Nanobody edits against a DUF4019 domain-containing protein

The target was a DUF4019 domain-containing protein from Gammaproteobacteria.

Target sequence: MSHAKTWLQVVDAGNYSESWEKAAPFFQSQLSQANWDAALTKARSPLGALVSRIKLSSKAYSSLPGVDDGEYLIIQFQTDFKNKKNVTETLTLSKTEETWLPIGYFIR

Starting nanobody, numbered sequentially along the chain: QVQLQESGGGLVQPGGSLRLSCAASGRTISDAAGSWFRQAPGKEREFVAVAGIGGARAFYADSVQGRFTVSRDDAKNTVYLQMNSLKPEDTAVYYCAIRYDPLDPRGPVYWGQGTQVTVSA

Predicted complex (target, then binder):
Amino acid sequence: MSHAKTWLQVVDAGNYSESWEKAAPFFQSQLSQANWDAALTKARSPLGALVSRIKLSSKAYSSLPGVDDGEYLIIQFQTDFKNKKNVTETLTLSKTEETWLPIGYFIR
Amino acid sequence: QVQLQESGGGLVQPGGSLRLSCAASGRTISDAAGSWFRQAPGKEREFVAVAGIGGARAFYADSVQGRFTVSRDDAKNTVYLQMNSLKPEDTAVYYCAIRYDPLDPRGPVYWGQGTQVTVSA
């Protein structure tokens, strides 16, 4: 949980390139830093500043499609932004060398 | 729907080389991560390499680092795996995998049918 909160603070501050640098190597291999920055700018810019974020669920997995077996957490949040309420954020973490690092994040 | 066809597998001596191709049709792969997995008899499928979107730096399993090179040619809608210095433990069916939404790890992964690579004296 603290790794998720810390990483999301980087995203909330608009430091998208930094958020990529702090993600798991697997995530970094899926798309370039530039593509990530562009994707998050497109997804987050229209929403405005964070107003509130409430954890909805946290589920553990030992496998996910197209990755090796391991330890994964998928956390969903109900989040209000200045320009849009009741948004669902989904963050996926992988345990890498005893620490939890992001391997996915999206808003729907 | 994307359809994937692997090719280039075969029988090779230890120390030899093979180049695998994964030709995609039905949808461009330029906005997708392309990766290779392999499955040896009696073992679980394991990750080999990935060539991500936008020129992302390729990432390799430790067991193949320095010997295998993944690449892609988006104009030909194809992902490649160059395998050098092959060892008997590289024997497996090699699968191409395409992921269009790298931000959602639960999202669908499209698989090819596989190509057999056999490394034996």
């Amino acid at each position: 949980m603290s790794h998720a909160k810390t990483w999301l603070q980087v995203v909330d501050a608009g430091n998208y390139s930094e958020s990529w640098e702090k993600a798991a190597p697997f995530f970094q291999s899926q798309l370039s830093q530039a593509n990530w920055d562009a994707a998050l700018t497109k997804a987050r810019s229209p929403l405005g500043a964070l107003v509130s974020r409430i954890k909805l669920s946290s589920k553990a997995y030992s496998s996910l499609p197209g990755v090796d077996d391991g330890e994964y957490l998928i956390i969903q949040f109900q989040t209000d932004f200045k320009n849009k309420k009741n948004v669902t954020e989904t963050l996926t973490l992988s345990k890498t060398e005893e620490t939890w690092l992001p391997i996915g994040y999206f808003i729907r | 729907q994307v359809q994937l066809q692997e090719s280039g597998g075969g029988l090779v001596q230890p120390g030899g080389s093979l180049r695998l191709s994964c030709a995609a049709s039905g949808r461009t792969i330029s906005d997708a991560a392309g990766s290779w997995f392999r499955q040896a008899p009696g073992k679980e499928r394991e990750f080999v390499a990935v060539a991500g979107i936008g020129g992302a730096r390729a990432f390799y399993a430790d067991s193949v680092q320095g010997r295998f090179t993944v690449s892609r040619d988006d104009a030909k809608n194809t992902v490649y795996l160059q395998m050098n210095s092959l060892k008997p433990e590289d024997t497996a069916v090699y699968y191409c995998a395409i992921r269009y939404d790298p931000l959602d790890p639960r999202g669908p992964v499209y698989w090819g049918q596989g190509t057999q690579v056999t490394v034996s004296a």

Every structure and binding outcome here was computed, not measured.

Mutant 1 changed the binder's R to I at position 57 (CDR2) and R to K at position 106 (CDR3). R57 had grazed target S29, and R106 had rested against target I74. Following these edits, the binder was predicted to bind far less tightly. No reliable complex emerged, leaving neither edit singled out, and the starting design remained the baseline.

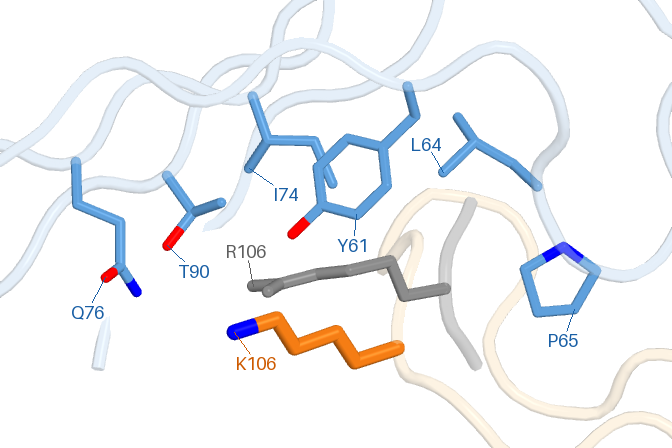
R to K at position 106 near target P65 and I74, with the old side chain gray, the new one orange and target residues blue. Throughout, dashed lines are the polar contacts of just the one model drawn; the text goes by what most predictions agree on, which may be fewer bonds.

Mutant 2 changed A to R at position 33 (CDR1), with A to M at position 51 and A to L at position 56 (CDR2). On the target, A33 had touched Q30, A51 had brushed S29, and A56 had met S29 and L31. Assessed for binding, the mutant was predicted to be far weaker than the baseline. It found no convincing placement, possibly because the larger side chains lacked room.

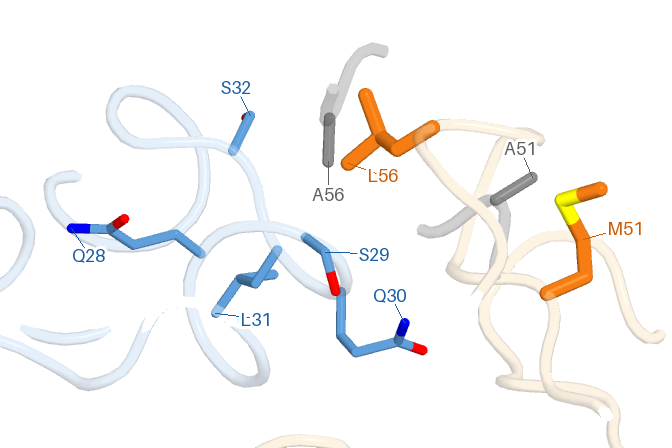
A to L at position 56 and A to M at position 51, with target Q28 to S32.

Mutant 3 changed I to Y at position 53 (CDR2) and L to F at position 103 (CDR3). I53 had touched target L31 and formed backbone hydrogen bonds with Q30 and S32. L103 had contacted target F27, L31 and W36 and paired backbones with Y105. Of baseline and mutant, neither was the better predicted binder, so the baseline stayed. Y53 lost the bond to target S32, F103 exchanged target F27 for A39, and binder D104 gained a salt bridge to target R108. Gains and losses may have cancelled.

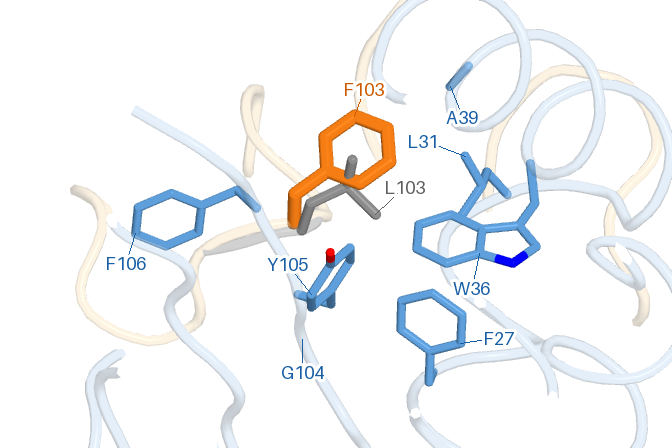
L to F at position 103, with target F27, L31, W36 and A39.

Mutant 4 changed A to L at position 33 and R to W at position 99 (CDR3). A33 had touched target Q30, and R99 had hydrogen-bonded to the target P65 backbone. With these edits, binding was expected to be severely compromised. The complex could not be modelled with confidence, perhaps owing to crowding at either site.

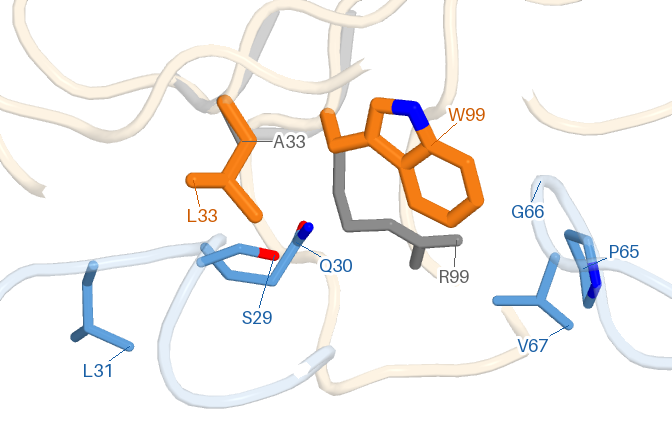
R to W at position 99 and A to L at position 33, overlaid on the baseline pose near target Q30 and P65.

Mutant 5 changed G to S at position 54 and R to Q at position 57, both in CDR2. The G54 backbone had bonded to target S32, while R57 had grazed target S29. Predicted affinity decreased. Q57 still grazed S29, but S54 only skimmed target S32 and N35, and binder I53 lost its bond to S32. This turn may have needed glycine's flexibility.

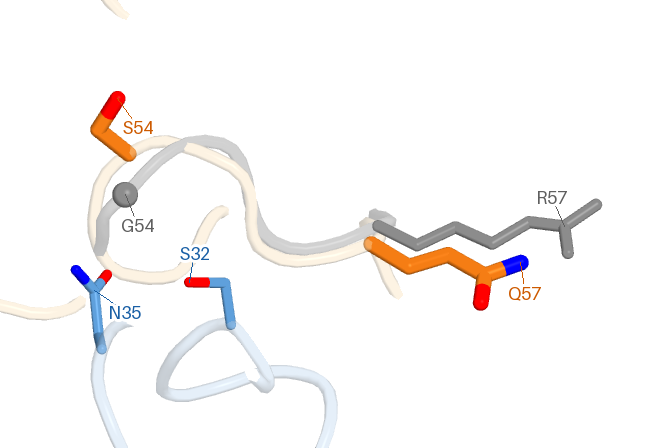
G to S at position 54 and R to Q at position 57, with target S32 and N35.

Mutant 6 changed G to L at position 52 (CDR2), with D to Y at position 104 and P to Y at position 105 (CDR3). G52 had paired backbones with target S29, D104 had touched target F106, and P105 had lain against target T92, I103 and G104. Following these edits, much looser binding was predicted. No dependable pose was found, plausibly because the added bulk blocked a close approach.

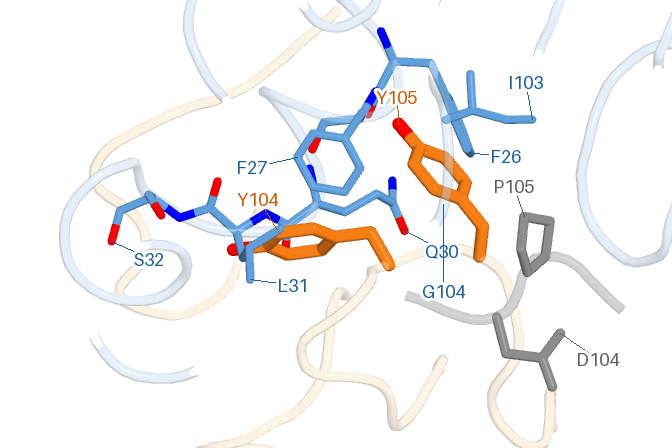
P to Y at position 105 and D to Y at position 104, overlaid on the baseline pose near target F26, F27 and I103.

Mutant 7 changed G to N at position 107 (CDR3), where glycine had lightly touched target P65. Its computed binding was weaker than the baseline's. N107 held no lasting contact, and binder V109 came away from target G66, suggesting a shifted loop.

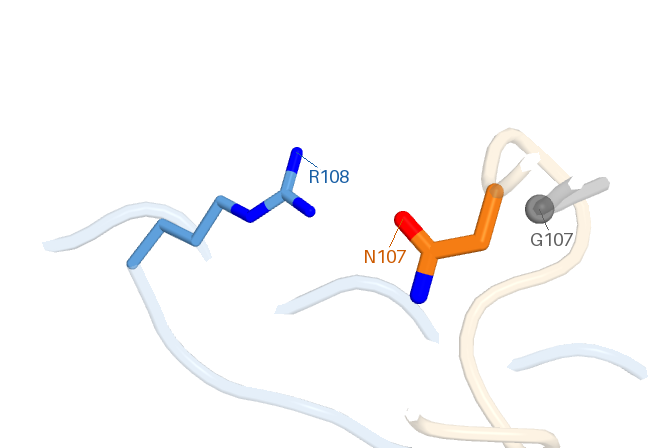
G to N at position 107, with target R108.

Mutant 8 changed D to N at position 101 and P to R at position 102, both in CDR3. D101 had made no consistent contact, and P102 had leaned on target Q30. Of the two designs, the baseline was by far the better predicted binder. Yet R102 touched target Q30 and L31, and binder R57 gained a hydrogen bond to target Q28. The contacts did not explain the decline.

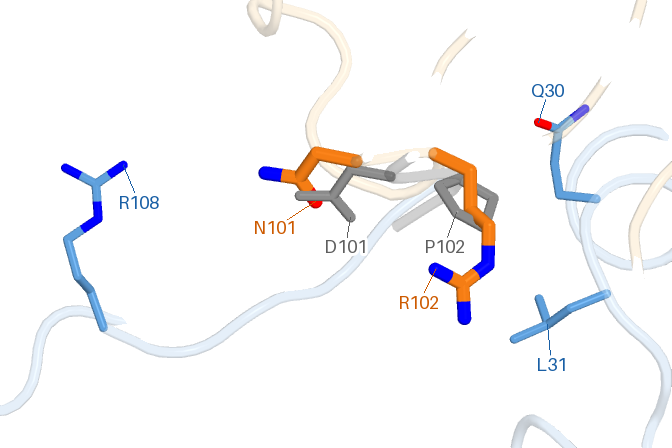
P to R at position 102 and D to N at position 101, with target Q30, L31 and R108.

Mutant 9 changed A to S at position 33, where alanine had rested against target Q30. With this edit, binding was expected to improve, and the mutant became the baseline. S33 hydrogen-bonded to Q30, although binder R99 lost its bond to target P65 and V109 left target G66. Serine probably supplied a polar partner small enough for a site where arginine and leucine may not have fitted.

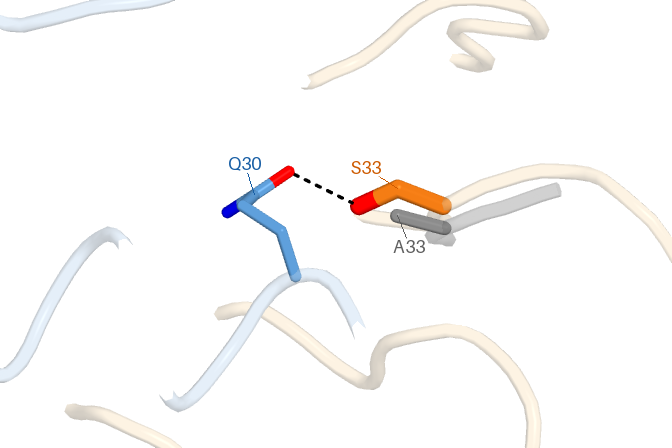
A to S at position 33, with target Q30.

Mutant 10 changed P to M at position 105 and G to S at position 107. In this baseline, P105 had touched target L64 and T92, and G107 had brushed target P65. Predicted affinity increased, and both edits were carried forward. M105 lay against target F26, T92 and I103, while S107 still only brushed P65. The binder regained the R99 and V109 contacts and its D104 formed a salt bridge with target R108, though I53 lost target L31 and S32. Flexible methionine may have suited this largely hydrophobic patch, but its contribution was not isolated.

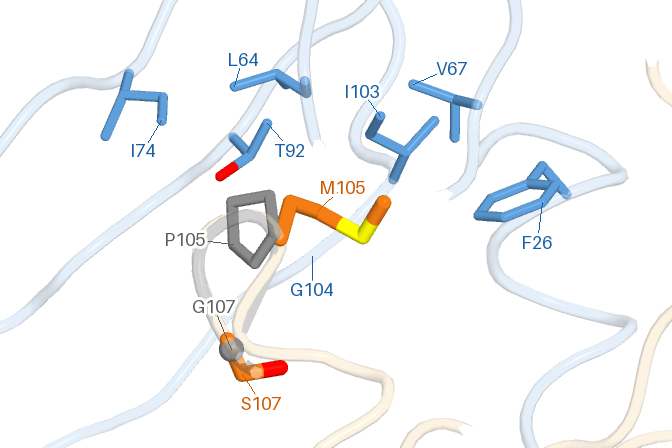
P to M at position 105 and G to S at position 107, with target F26, T92 and I103.

Mutant 11 changed R to G at position 106, where arginine had lain against target I74. Following this edit, the binder was predicted to bind less tightly. G106 made no stable contact, although binder W111 reached target G66. Arginine's long aliphatic stem had probably provided useful cover for I74.

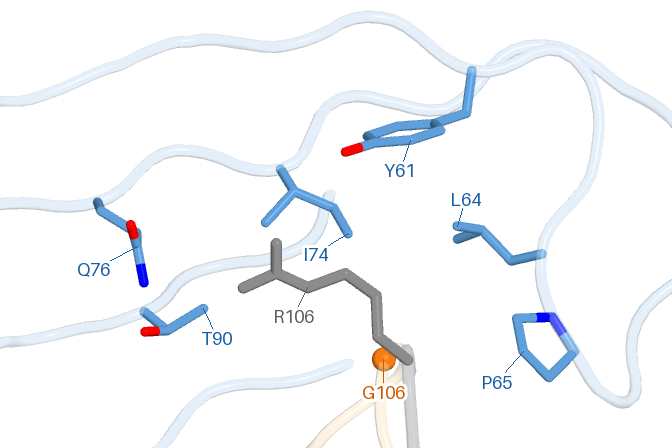
R to G at position 106, with target Y61, P65 and I74.

Mutant 12 changed V to R at position 109 (CDR3), where valine had sat against target P65 and G66. When assessed, the mutant was predicted to bind far less strongly than the baseline. R109 hydrogen-bonded to the backbone of both residues, and CDR2 regained contacts with target L31 and S32. However, binder F37 left target V67, and binder F47 and R99 lost their bonds to target D68 and P65. The long side chain may have pushed this target loop off the framework.

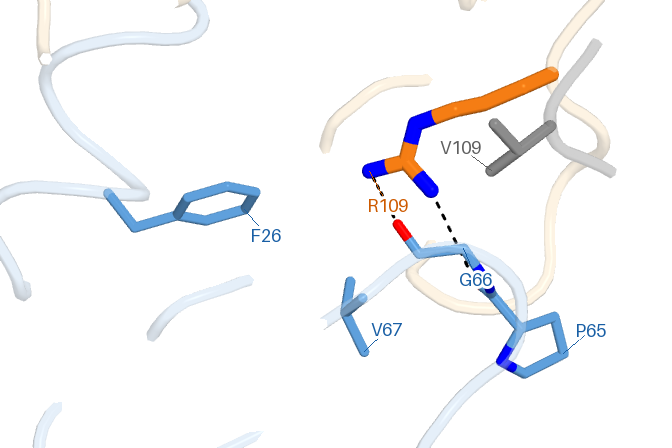
V to R at position 109, with target P65, G66 and V67.

Mutant 13 changed I to P at position 53, A to G at position 56 and D to N at position 104. I53 had paired backbones with target Q30, A56 had touched target S29 and L31, and D104 had met target F106 and formed a salt bridge with R108. Of the two designs, the mutant was the better predicted binder, and it became the baseline. P53 and G56 made only glancing contacts, and N104 kept F106 without the salt bridge. Binder G54 now paired backbones with target Q30 and S32, and V50 met target F26. A reshaped CDR2 was a plausible cause, though no edit could be credited alone.

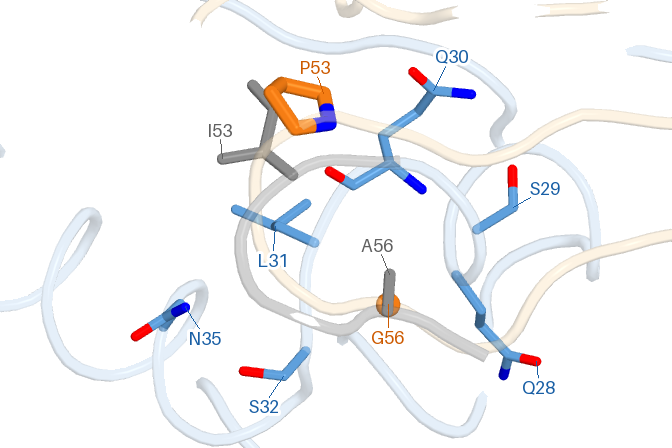
A to G at position 56 and I to P at position 53, with target Q28 to S32.

Mutant 14 changed S to A at position 33, G to A at position 56 and R to S at position 106. S33 had bonded to target Q30, G56 had skimmed target Q28 to S32, and R106 had covered target I74. With these edits, binding was expected to be badly compromised. A33 and S106 kept only faint contacts. A56 met target S29 and L31, but binder G54 lost its backbone bonds and V50 left target F26. Losses across the loops probably added up.

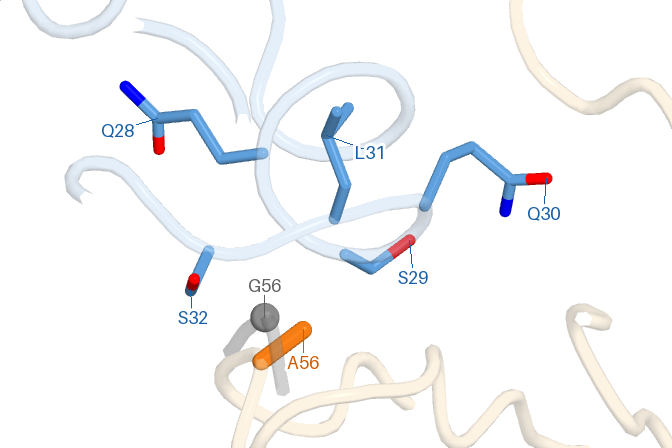
G to A at position 56, with target S29, Q30 and L31.

Mutant 15 changed G to A at position 55 (CDR2), L to A at position 103 and R to Y at position 106. G55 had grazed target L31 and S32, L103 had nestled among target F27, Q30, W36 and G104, and R106 had touched target I74. Predicted affinity fell. A55 met target S29 and Y106 met target I74 and F106, while A103 retained only target W36 and the backbone bond to Y105. Binder G54 lost its backbone bonds. That loss and an underfilled pocket may have outweighed the gains.

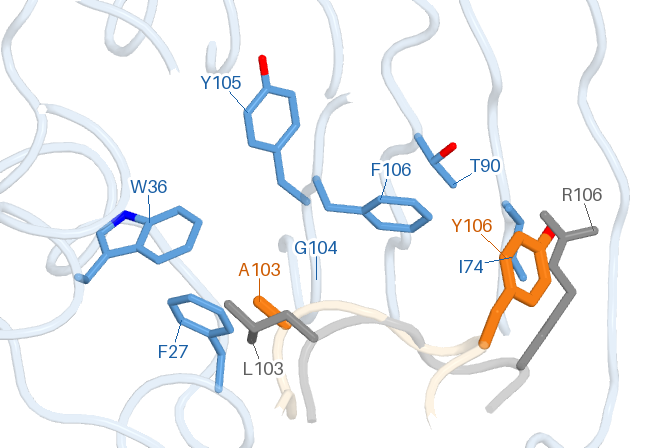
L to A at position 103 and R to Y at position 106, with target F27, W36, I74 and F106.

Mutant 16 changed R to S at position 99 and L to V at position 103. R99 had bonded to target P65, and L103 had occupied the pocket by target F27 and W36. Following these edits, far weaker binding was predicted. S99 made no persistent contact, and V103 kept its backbone bond but leaned on target L31 and Y105 instead. Binder G54 again lost its bonds, and V109 left target G66. The new side chains were probably too short to reach the old partners.

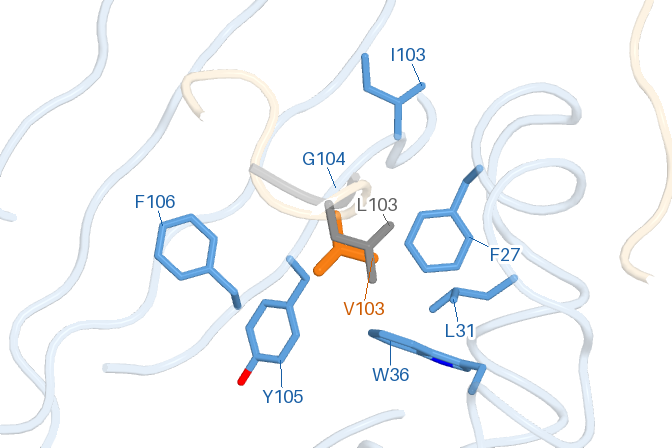
L to V at position 103, with target F27, L31, W36 and Y105.

The best design was mutant 13, predicted to bind far better than the start. It carried the new residues S33, P53, G56, N104, M105 and S107.

Final sequence: QVQLQESGGGLVQPGGSLRLSCAASGRTISDASGSWFRQAPGKEREFVAVAGPGGGRAFYADSVQGRFTVSRDDAKNTVYLQMNSLKPEDTAVYYCAIRYDPLNMRSPVYWGQGTQVTVSA

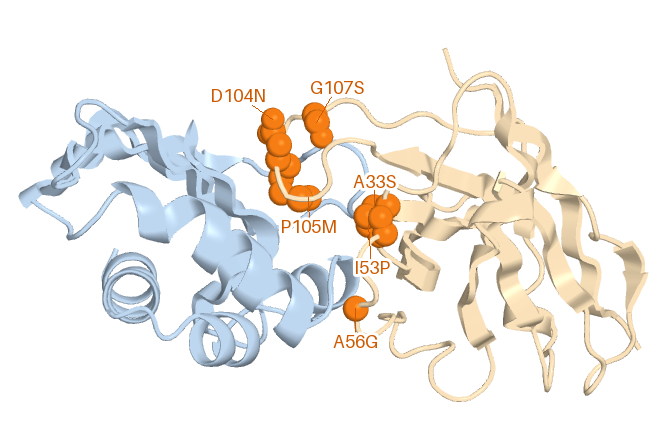
The final complex, with the target pale blue, the binder pale orange and side chains that differ from the start as orange spheres.

Overall, the predictions favored a CDR3 that covered the target's hydrophobic surface: leucine at 103 against target F27 and W36, with its backbone bonded to Y105, methionine at 105 against target F26, T92 and I103, and a long arginine at 106 over target I74. Along target Q28 to S32, they favored a small hydrogen-bonding side chain at binder position 33 and a compact CDR2, with G52 and G54 bonding through the backbone beside P53 and G56. Target P65 to D68 was best served by binder R99, a small hydrophobic V109, and framework F37 and F47.

The predictions disfavored glycine at binder position 106, asparagine at 107 and arginine at 109. Less certainly, because the edits came in combination, they disfavored bulk at 33, 52 and 56, shorter side chains at 99 and 103, and replacing G54 or P102. New hydrogen bonds alone did not ensure better predicted binding.